The target is a NADAR family protein from a Chloroflexota bacterium, and the sequence used here may be just one domain of it. Its binding site is largely helical, bordered by a short piece of strand and by loops. The binder is a 124-residue nanobody whose three variable loops are called CDR1, CDR2 and CDR3. Every structure and binding outcome here is a computational prediction, and none comes from a laboratory test.

Target sequence: METTIYEFQGLYRYLSNFYPLRFPITDEYGISYPTVEHAFQAAKTLDRGRRADISNRKTPSEAKKLGRTLSLRPDWEDVKVELMYGFLTQKFVLNEDLRIKLCATGSAQLIEGNTWGDRFWGICNGTGLNILGECLMAIREGFRYGTTRRRYSREDLRLSK

Starting nanobody: QVQLVESGGGLVQAGGSLRLSCAASERIPFVLAMGWFRQAPGKEREFVAAIRWITDKTDYADSVKGRFTISRDNNKNTISLQMNSLKPEDTAVYYCAADTLLFAPKDPRAYDHWGQGTQVTVSS

Computed backbone of the complex, before any changes:
Amino acid sequence: METTIYEFQGLYRYLSNFYPLRFPITDEYGISYPTVEHAFQAAKTLDRGRRADISNRKTPSEAKKLGRTLSLRPDWEDVKVELMYGFLTQKFVLNEDLRIKLCATGSAQLIEGNTWGDRFWGICNGTGLNILGECLMAIREGFRYGTTRRRYSREDLRLSK
Amino acid sequence: QVQLVESGGGLVQAGGSLRLSCAASERIPFVLAMGWFRQAPGKEREFVAAIRWITDKTDYADSVKGRFTISRDNNKNTISLQMNSLKPEDTAVYYCAADTLLFAPKDPRAYDHWGQGTQVTVSS
């Protein structure tokens, strides 16, 4: 029996990019982030100092606010989906308790429902691309088809020289 | 251990065509991109083409745009590279690669799975 999860609140808050991560995720410079939202906002710039500033915000709301002030990297619109997918992959690979919950959703549709008009990442008033939900469902599928040895260390997450 | 295996290389006259294929020995989870790189003797490995797994967007080196086409098989972690209008400067060992860690589709350092390579030789 299929179900649909229409928003990432309550029992499903762990699917939200705002959810605090016990095991933080990292970027290509080795900077660690306490939530996917921090990492995503920081990735809008290639400036390490601005990324560090964002990583040090106490809340994902503050990280989002600071992210809005950034001068966007020239390729942002071209790469933002793949960057989001990579950060979400780290979240569920590194945080086993969250991975177990994600996998327990089976084949349910995962919809980032919102009331603030985000129709790219989510669905608002029944319309949207739901790209965040699509990423989460793709990651869930990845766990179904294989166990891979954990390869995410701080050194493994930096670009190799 | 996942192995990537290239096939389809060989000798071809300038102006000719080749189609390279790359197969994974087993499914690679969490692929961000797969791509082709090449290395001529005495030169550094250089980017040729990549396809992004989530969005199907493609990236090409300027030197191959309009001549090469990357594609993937939706049922498997496999990719192909159709190479048309080949030139002697396309002569190189061609490597298949997969990026599962840090998204940078044109940067060989971001790719964490590599094939052994297949030789392409374009005679003038």

Residues are numbered sequentially along each chain, not by an antibody numbering scheme. Each step alters the baseline, meaning the best design so far, and is judged against it.

## Step 1: Phe30

Where does a nanobody with glutamate in place of Phe30 rank against the baseline? Below it, in predicted binding.

Phe30, in CDR1, lies against a mostly hydrophobic patch formed by the target's Thr89, Val93, Ile139, Gly142 and Phe143. Glutamate only grazes Thr89, and a new contact between the binder's Arg109 and the target's Tyr29 does not make up the difference. A carboxylate is costly to remove from water, so it probably cannot cover this patch as the ring does.

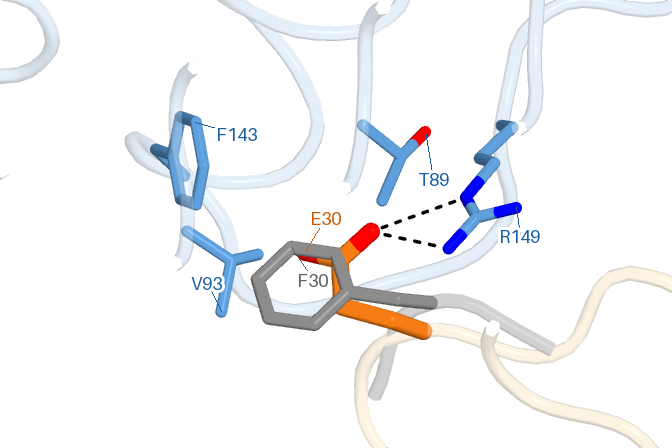
Glutamate in place of Phe30 near the target's Thr89, Val93 and Phe143, with the old binder laid onto the new pose, the old side chain gray, the new one orange and target residues blue. Dashes in these pictures mark polar contacts in a single prediction; the text goes by what most predictions agree on, which may be fewer bonds.

## Step 2: Leu102

With glycine in place of Leu102, is binding tightened or loosened? Seemingly neither, as modelled.

Leu102, in CDR3, rests on the target's Glu28, whereas glycine makes no lasting contact. The binder shifts: its Pro29 meets the target's Gly142, its Ile54 meets Val81, and its Thr55 loses a hydrogen bond to Glu82. Either leucine contributes little or these changes balance out. The baseline stays.

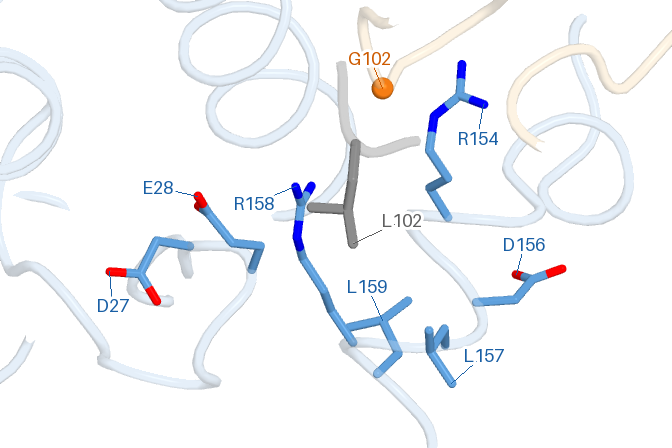
Glycine in place of Leu102, with the target's Asp27, Glu28 and Leu157 among the residues drawn.

## Step 3: Arg27 and Lys57

What happens to binding with lysine in place of Arg27 and serine in place of Lys57? It is predicted to stay about where it was.

In CDR1, position 27 trades contact with the target's Tyr145 for contact with Thr147. In CDR2, Lys57's salt bridge to the target's Asp78 gives way to a hydrogen bond from serine to the target's Arg154. The pose moves, bringing the binder's Arg52 near that same positively charged residue. Gains and losses may cancel, but the substitutions cannot be judged separately, and neither is kept.

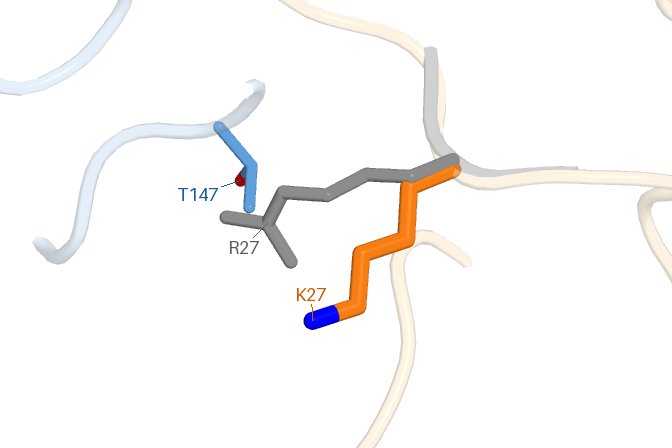
Lysine in place of Arg27 near the target's Thr147, with the old binder laid onto the new pose.

## Step 4: Arg52

Is valine in place of Arg52 likely to make the binder stickier? No, it is predicted to be far less sticky.

Arg52, in CDR2, forms salt bridges with the target's Asp78 and Glu82, lies against Glu82, and hydrogen-bonds to the backbone of Asp78. Valine has neither the reach nor the charge for this, and the variant cannot be placed reliably on the target. The arginine appears to anchor the binder on these acids.

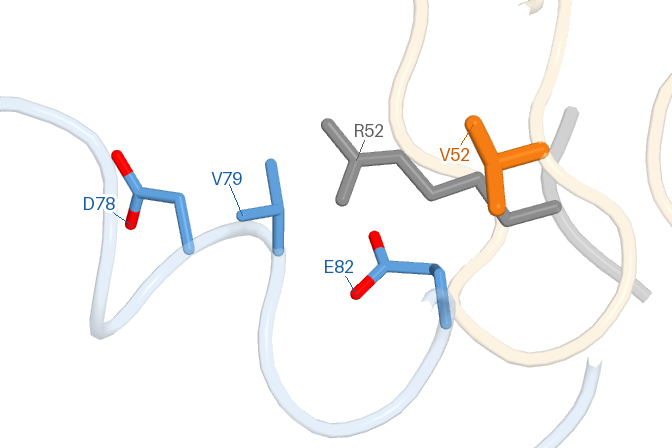
Valine in place of Arg52, with the target's Asp78, Val79 and Glu82.

## Step 5: Thr55

True or false: with proline in place of Thr55, the nanobody binds less tightly than the baseline. True, and the predicted loss is large.

Thr55, in CDR2, touches the target's Val81 and hydrogen-bonds to Glu82. With proline, no dependable binding arrangement emerges. Step 2 loses the same hydrogen bond without apparent harm, so that is unlikely to be the whole cause. Proline also restricts the backbone and may distort the loop carrying Arg52.

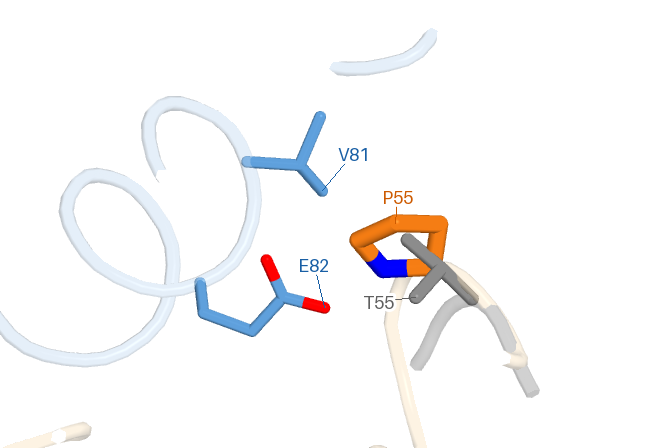
Proline in place of Thr55, laid onto the earlier design's pose beside the target's Val81 and Glu82.

## Step 6: Phe103

How does valine in place of Phe103 look for binding? Very poor, with a steep predicted decline.

Phe103, in CDR3, sits against the target's Val79 and Glu82. The valine variant's position on the target is too uncertain for its contacts to be read. Valine is hydrophobic too, so the ring's size and flat shape probably matter here.

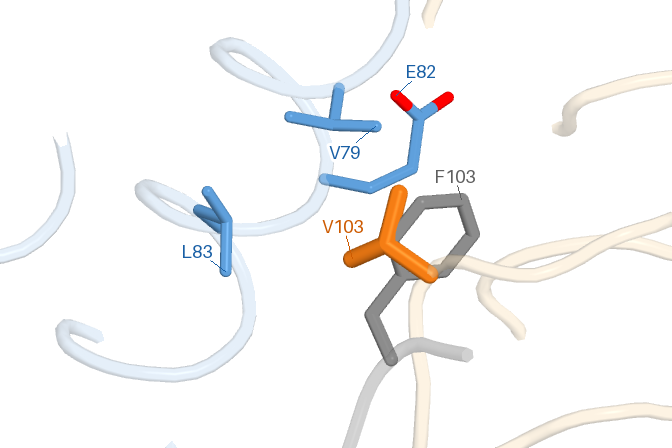
Valine in place of Phe103, with the target's Val79, Glu82 and Leu83.

## Step 7: Phe103

Where does lysine in place of Phe103 rank against the baseline? Below it, according to the prediction.

Although lysine could in principle pair with the target's Glu82, it finds no stable partner, and the ring's contacts with Val79 and Glu82 disappear. The binder moves, setting its Pro29 against the target's Gly146 and its Ile54 against Val81, while its Thr55 lets go of its hydrogen bond to Glu82. Length and positive charge seem no replacement for a broad nonpolar face.

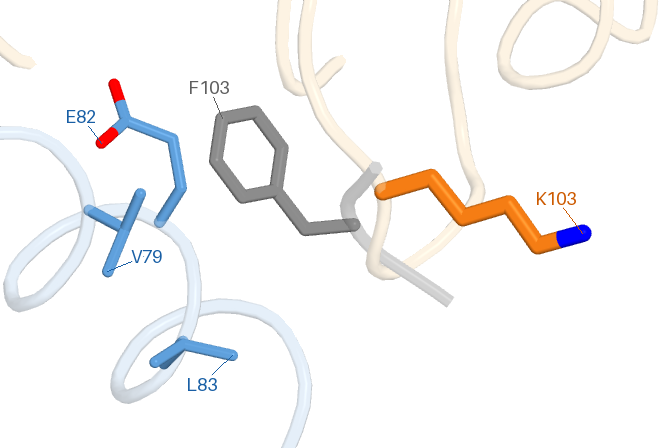
Lysine in place of Phe103, with the target's Val79, Glu82 and Leu83.

## Step 8: Ala110

With arginine in place of Ala110, is binding tightened or loosened? Tightened, by the look of the prediction.

Ala110, in CDR3, has no consistent contact with the target. The longer arginine just brushes the target's Glu28 and Ser160. Attraction to the acidic Glu28 may help, though such light contact explains little. Arg110 joins the baseline.

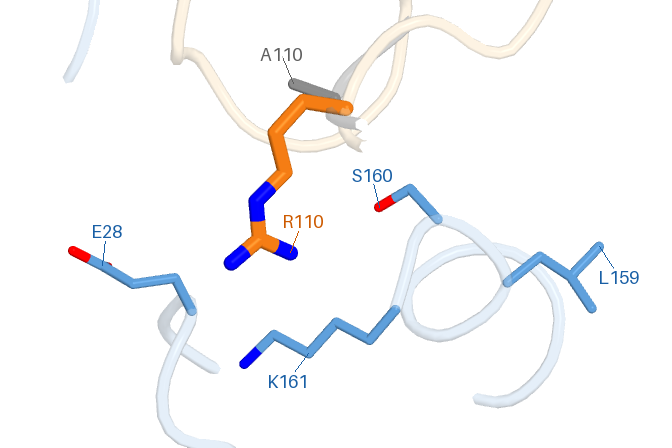
Arginine in place of Ala110, with the target's Glu28, Leu159, Ser160 and Lys161.

## Step 9: Lys57

What happens to binding with arginine in place of Lys57? It is expected to fall sharply.

In the current baseline, Lys57 makes both a salt bridge with the target's Asp78 and a hydrogen bond to its backbone. Arginine keeps the salt bridge, but the backbone bond goes and the pose shifts. Its bulkier tip may fit poorly. Since the design with uncharged serine in step 3 holds its ground, charge alone does not account for this position.

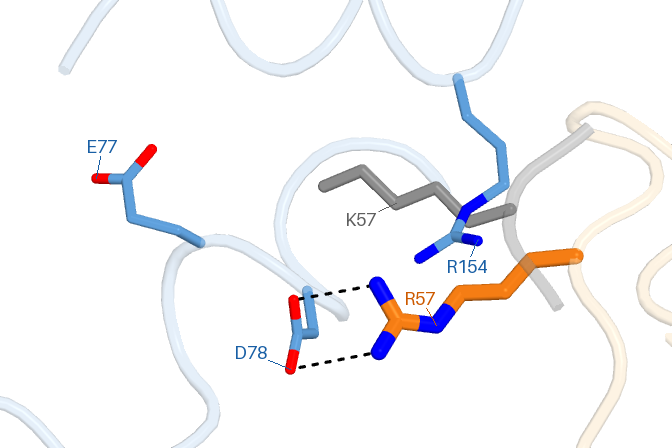
Arginine in place of Lys57, with the target's Glu77, Asp78 and Arg154.

## Step 10: Lys57 and Leu101

Are isoleucine in place of Lys57 and valine in place of Leu101 likely to make the binder stickier? No, the prediction is for a much less sticky binder.

Isoleucine gives up lysine's bonds to the target's Asp78 and leans on Arg154. In CDR3, valine loses leucine's contacts with the target's Tyr152 and Leu157. As the binder shifts, its Arg27 hydrogen-bonds to the backbone of the target's Tyr145, and its Phe30 backbone and Trp53 engage Thr147, but its Arg52 loses the salt bridge to Glu82. Disturbing that anchor is a plausible cause, although this step cannot divide the blame between the substitutions.

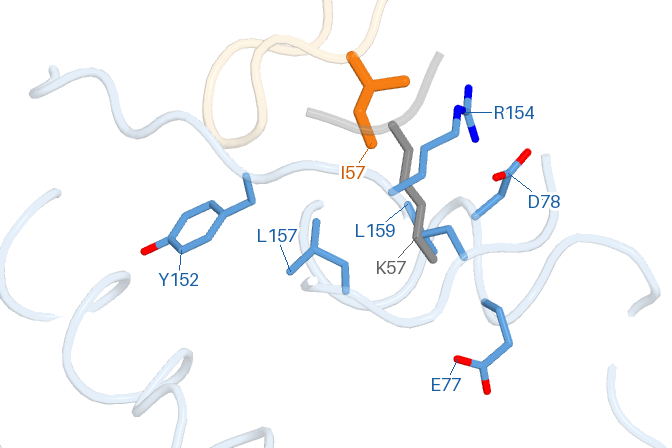
Isoleucine in place of Lys57, with the target's Glu77, Asp78 and Arg154 among the residues drawn.

## Step 11: Leu102

True or false: with tyrosine in place of Leu102, the nanobody binds less tightly than the baseline. False; it is predicted to bind far more tightly.

Where leucine reaches only the target's Glu28, tyrosine lies along Thr26, Asp27 and Glu28 and hydrogen-bonds to Thr26. A flat ring with a polar group seems well matched to this polar stretch of strand and loop. The position that tolerates glycine in step 2 thus has room for improvement, and Tyr102 is carried forward.

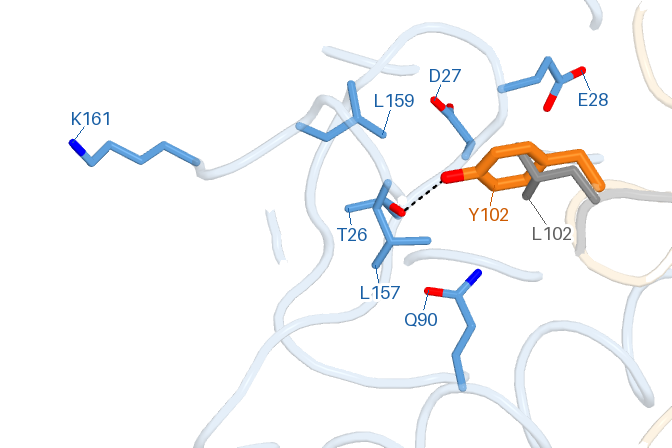
Tyrosine in place of Leu102, with the target's Thr26, Asp27 and Glu28 among the residues drawn.

## Step 12: Ile28 and Asp99

How do leucine in place of Ile28 and leucine in place of Asp99 look for binding? Promising: predicted binding improves.

Neither the binder's position 28, in CDR1, nor its position 99, in CDR3, holds a contact with the target before or after, so contacts do not explain the gain. The pose does shift, perhaps because the loops settle differently. Neither substitution can be credited alone, and both enter the baseline.

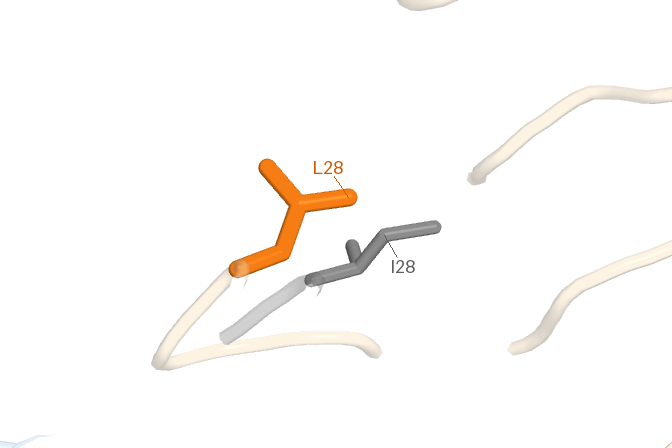
Leucine in place of the binder's Ile28, with no target residue close enough to be drawn.

## Step 13: Tyr102

Where does histidine in place of Tyr102 rank against the baseline? About level with it, in predicted binding.

Like tyrosine, histidine hydrogen-bonds to the target's Thr26 and lies against Asp27 and Glu28. It stops packing against Thr26 but adds hydrogen bonds to the backbone of Thr26 and Asp27, while the binder's Leu32 picks up the target's Gly86. This supports the idea that a polar aromatic ring suits the spot. With no clear gain, tyrosine stays.

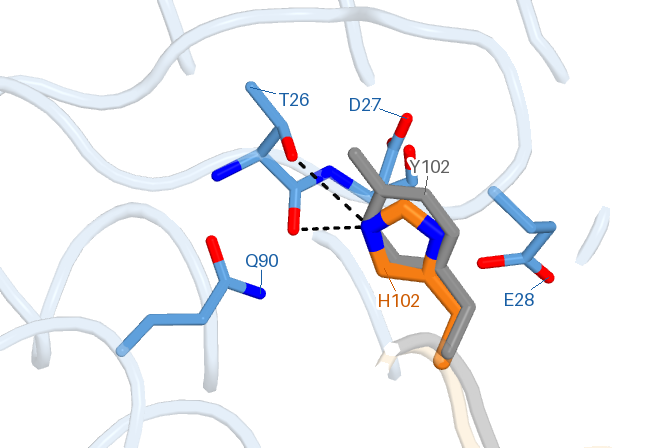
Histidine in place of Tyr102, with the target's Thr26, Asp27, Glu28 and Gln90.

## Step 14: Leu101

With valine in place of Leu101, is binding tightened or loosened? Neither, as far as the prediction shows.

In this baseline Leu101 only skims the target's Gln90, and valine rests on Leu157 instead. One modest contact replaces another, and leucine is retained. The result points to Ile57 as the likelier culprit in step 10, though the baseline and Leu101's contacts have changed since then.

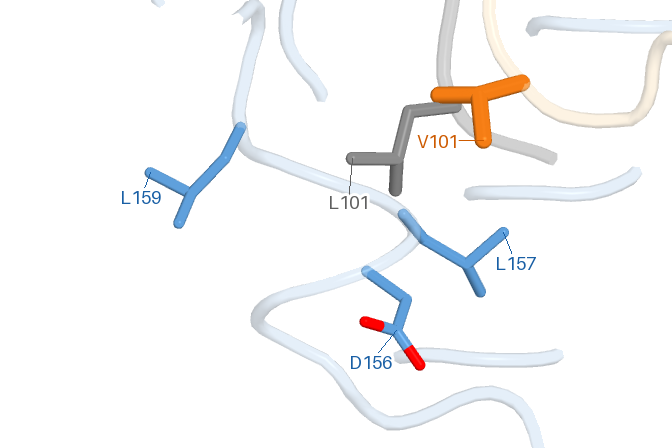
Valine in place of Leu101, with the target's Asp156, Leu157 and Leu159.

## Step 15: Thr55 and Tyr102

What happens to binding with leucine in place of Thr55 and serine in place of Tyr102? It is predicted to drop a long way.

Leucine keeps contact with the target's Val81 and reaches Ile131, but loses threonine's packing and hydrogen bond with Glu82. Serine loses tyrosine's hold on the target's Thr26, Asp27 and Glu28. In the shifted pose, the binder's Ile54 moves from Glu82 to Val81, and its Lys57 loses the bond to Asp78's backbone. Both CDR2 and CDR3 appear to loosen, and each substitution's share is unknown. Neither is kept.

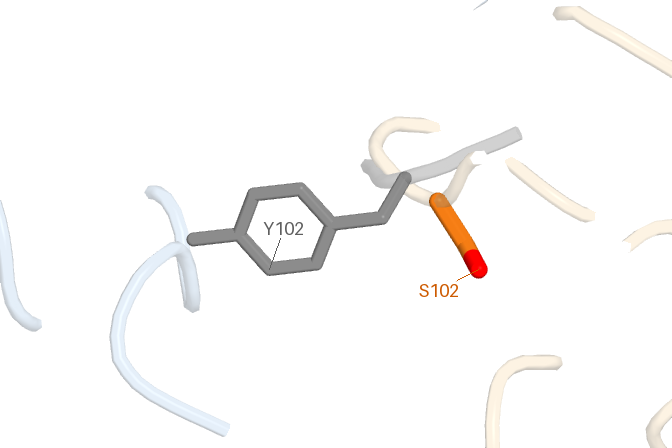
Serine in place of Tyr102, with the old binder laid onto the new pose and no target residue close enough to be drawn.

## The resulting design

The best design overall is the one from step 12, with leucine in place of Ile28 and Asp99, tyrosine in place of Leu102, and arginine in place of Ala110. Its predicted binding is far better than the starting nanobody's, and its interface is modelled with confidence. Here Arg110 hydrogen-bonds to the backbone of the target's Glu28.

Final nanobody: QVQLVESGGGLVQAGGSLRLSCAASERLPFVLAMGWFRQAPGKEREFVAAIRWITDKTDYADSVKGRFTISRDNNKNTISLQMNSLKPEDTAVYYCAALTLYFAPKDPRRYDHWGQGTQVTVSS

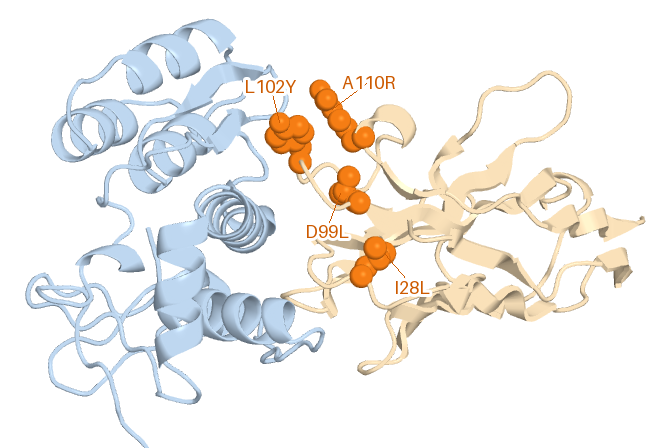
The whole final complex, with the target pale blue, the binder pale orange and the side chains that differ from the start as orange spheres.

## What this target wants

At the target's acidic Asp78 and Glu82, the predictions favor the long, positively charged Arg52, supported by the small, polar Thr55 and by Lys57. They favor phenylalanine at binder position 30, over the hydrophobic patch around Val93, Ile139 and Phe143, and at position 103, against Val79 and Glu82. The binder's Leu32 and Ile54 also lie against the target's Tyr85, but neither is varied here.

Along the target's Thr26 to Glu28, the predictions favor a ring that can hydrogen-bond, either tyrosine or histidine at position 102, with arginine nearby at 110. The leucines at binder positions 28 and 99 are favored as a pair, for reasons that remain unclear.

The predictions argue against replacing either phenylalanine with the charged or smaller residues tried, and against valine at 52, proline at 55, and arginine or probably isoleucine at 57. They also disfavor combining leucine at 55 with serine at 102. New contacts elsewhere do not seem to compensate when the hold on Asp78 and Glu82 is badly disturbed.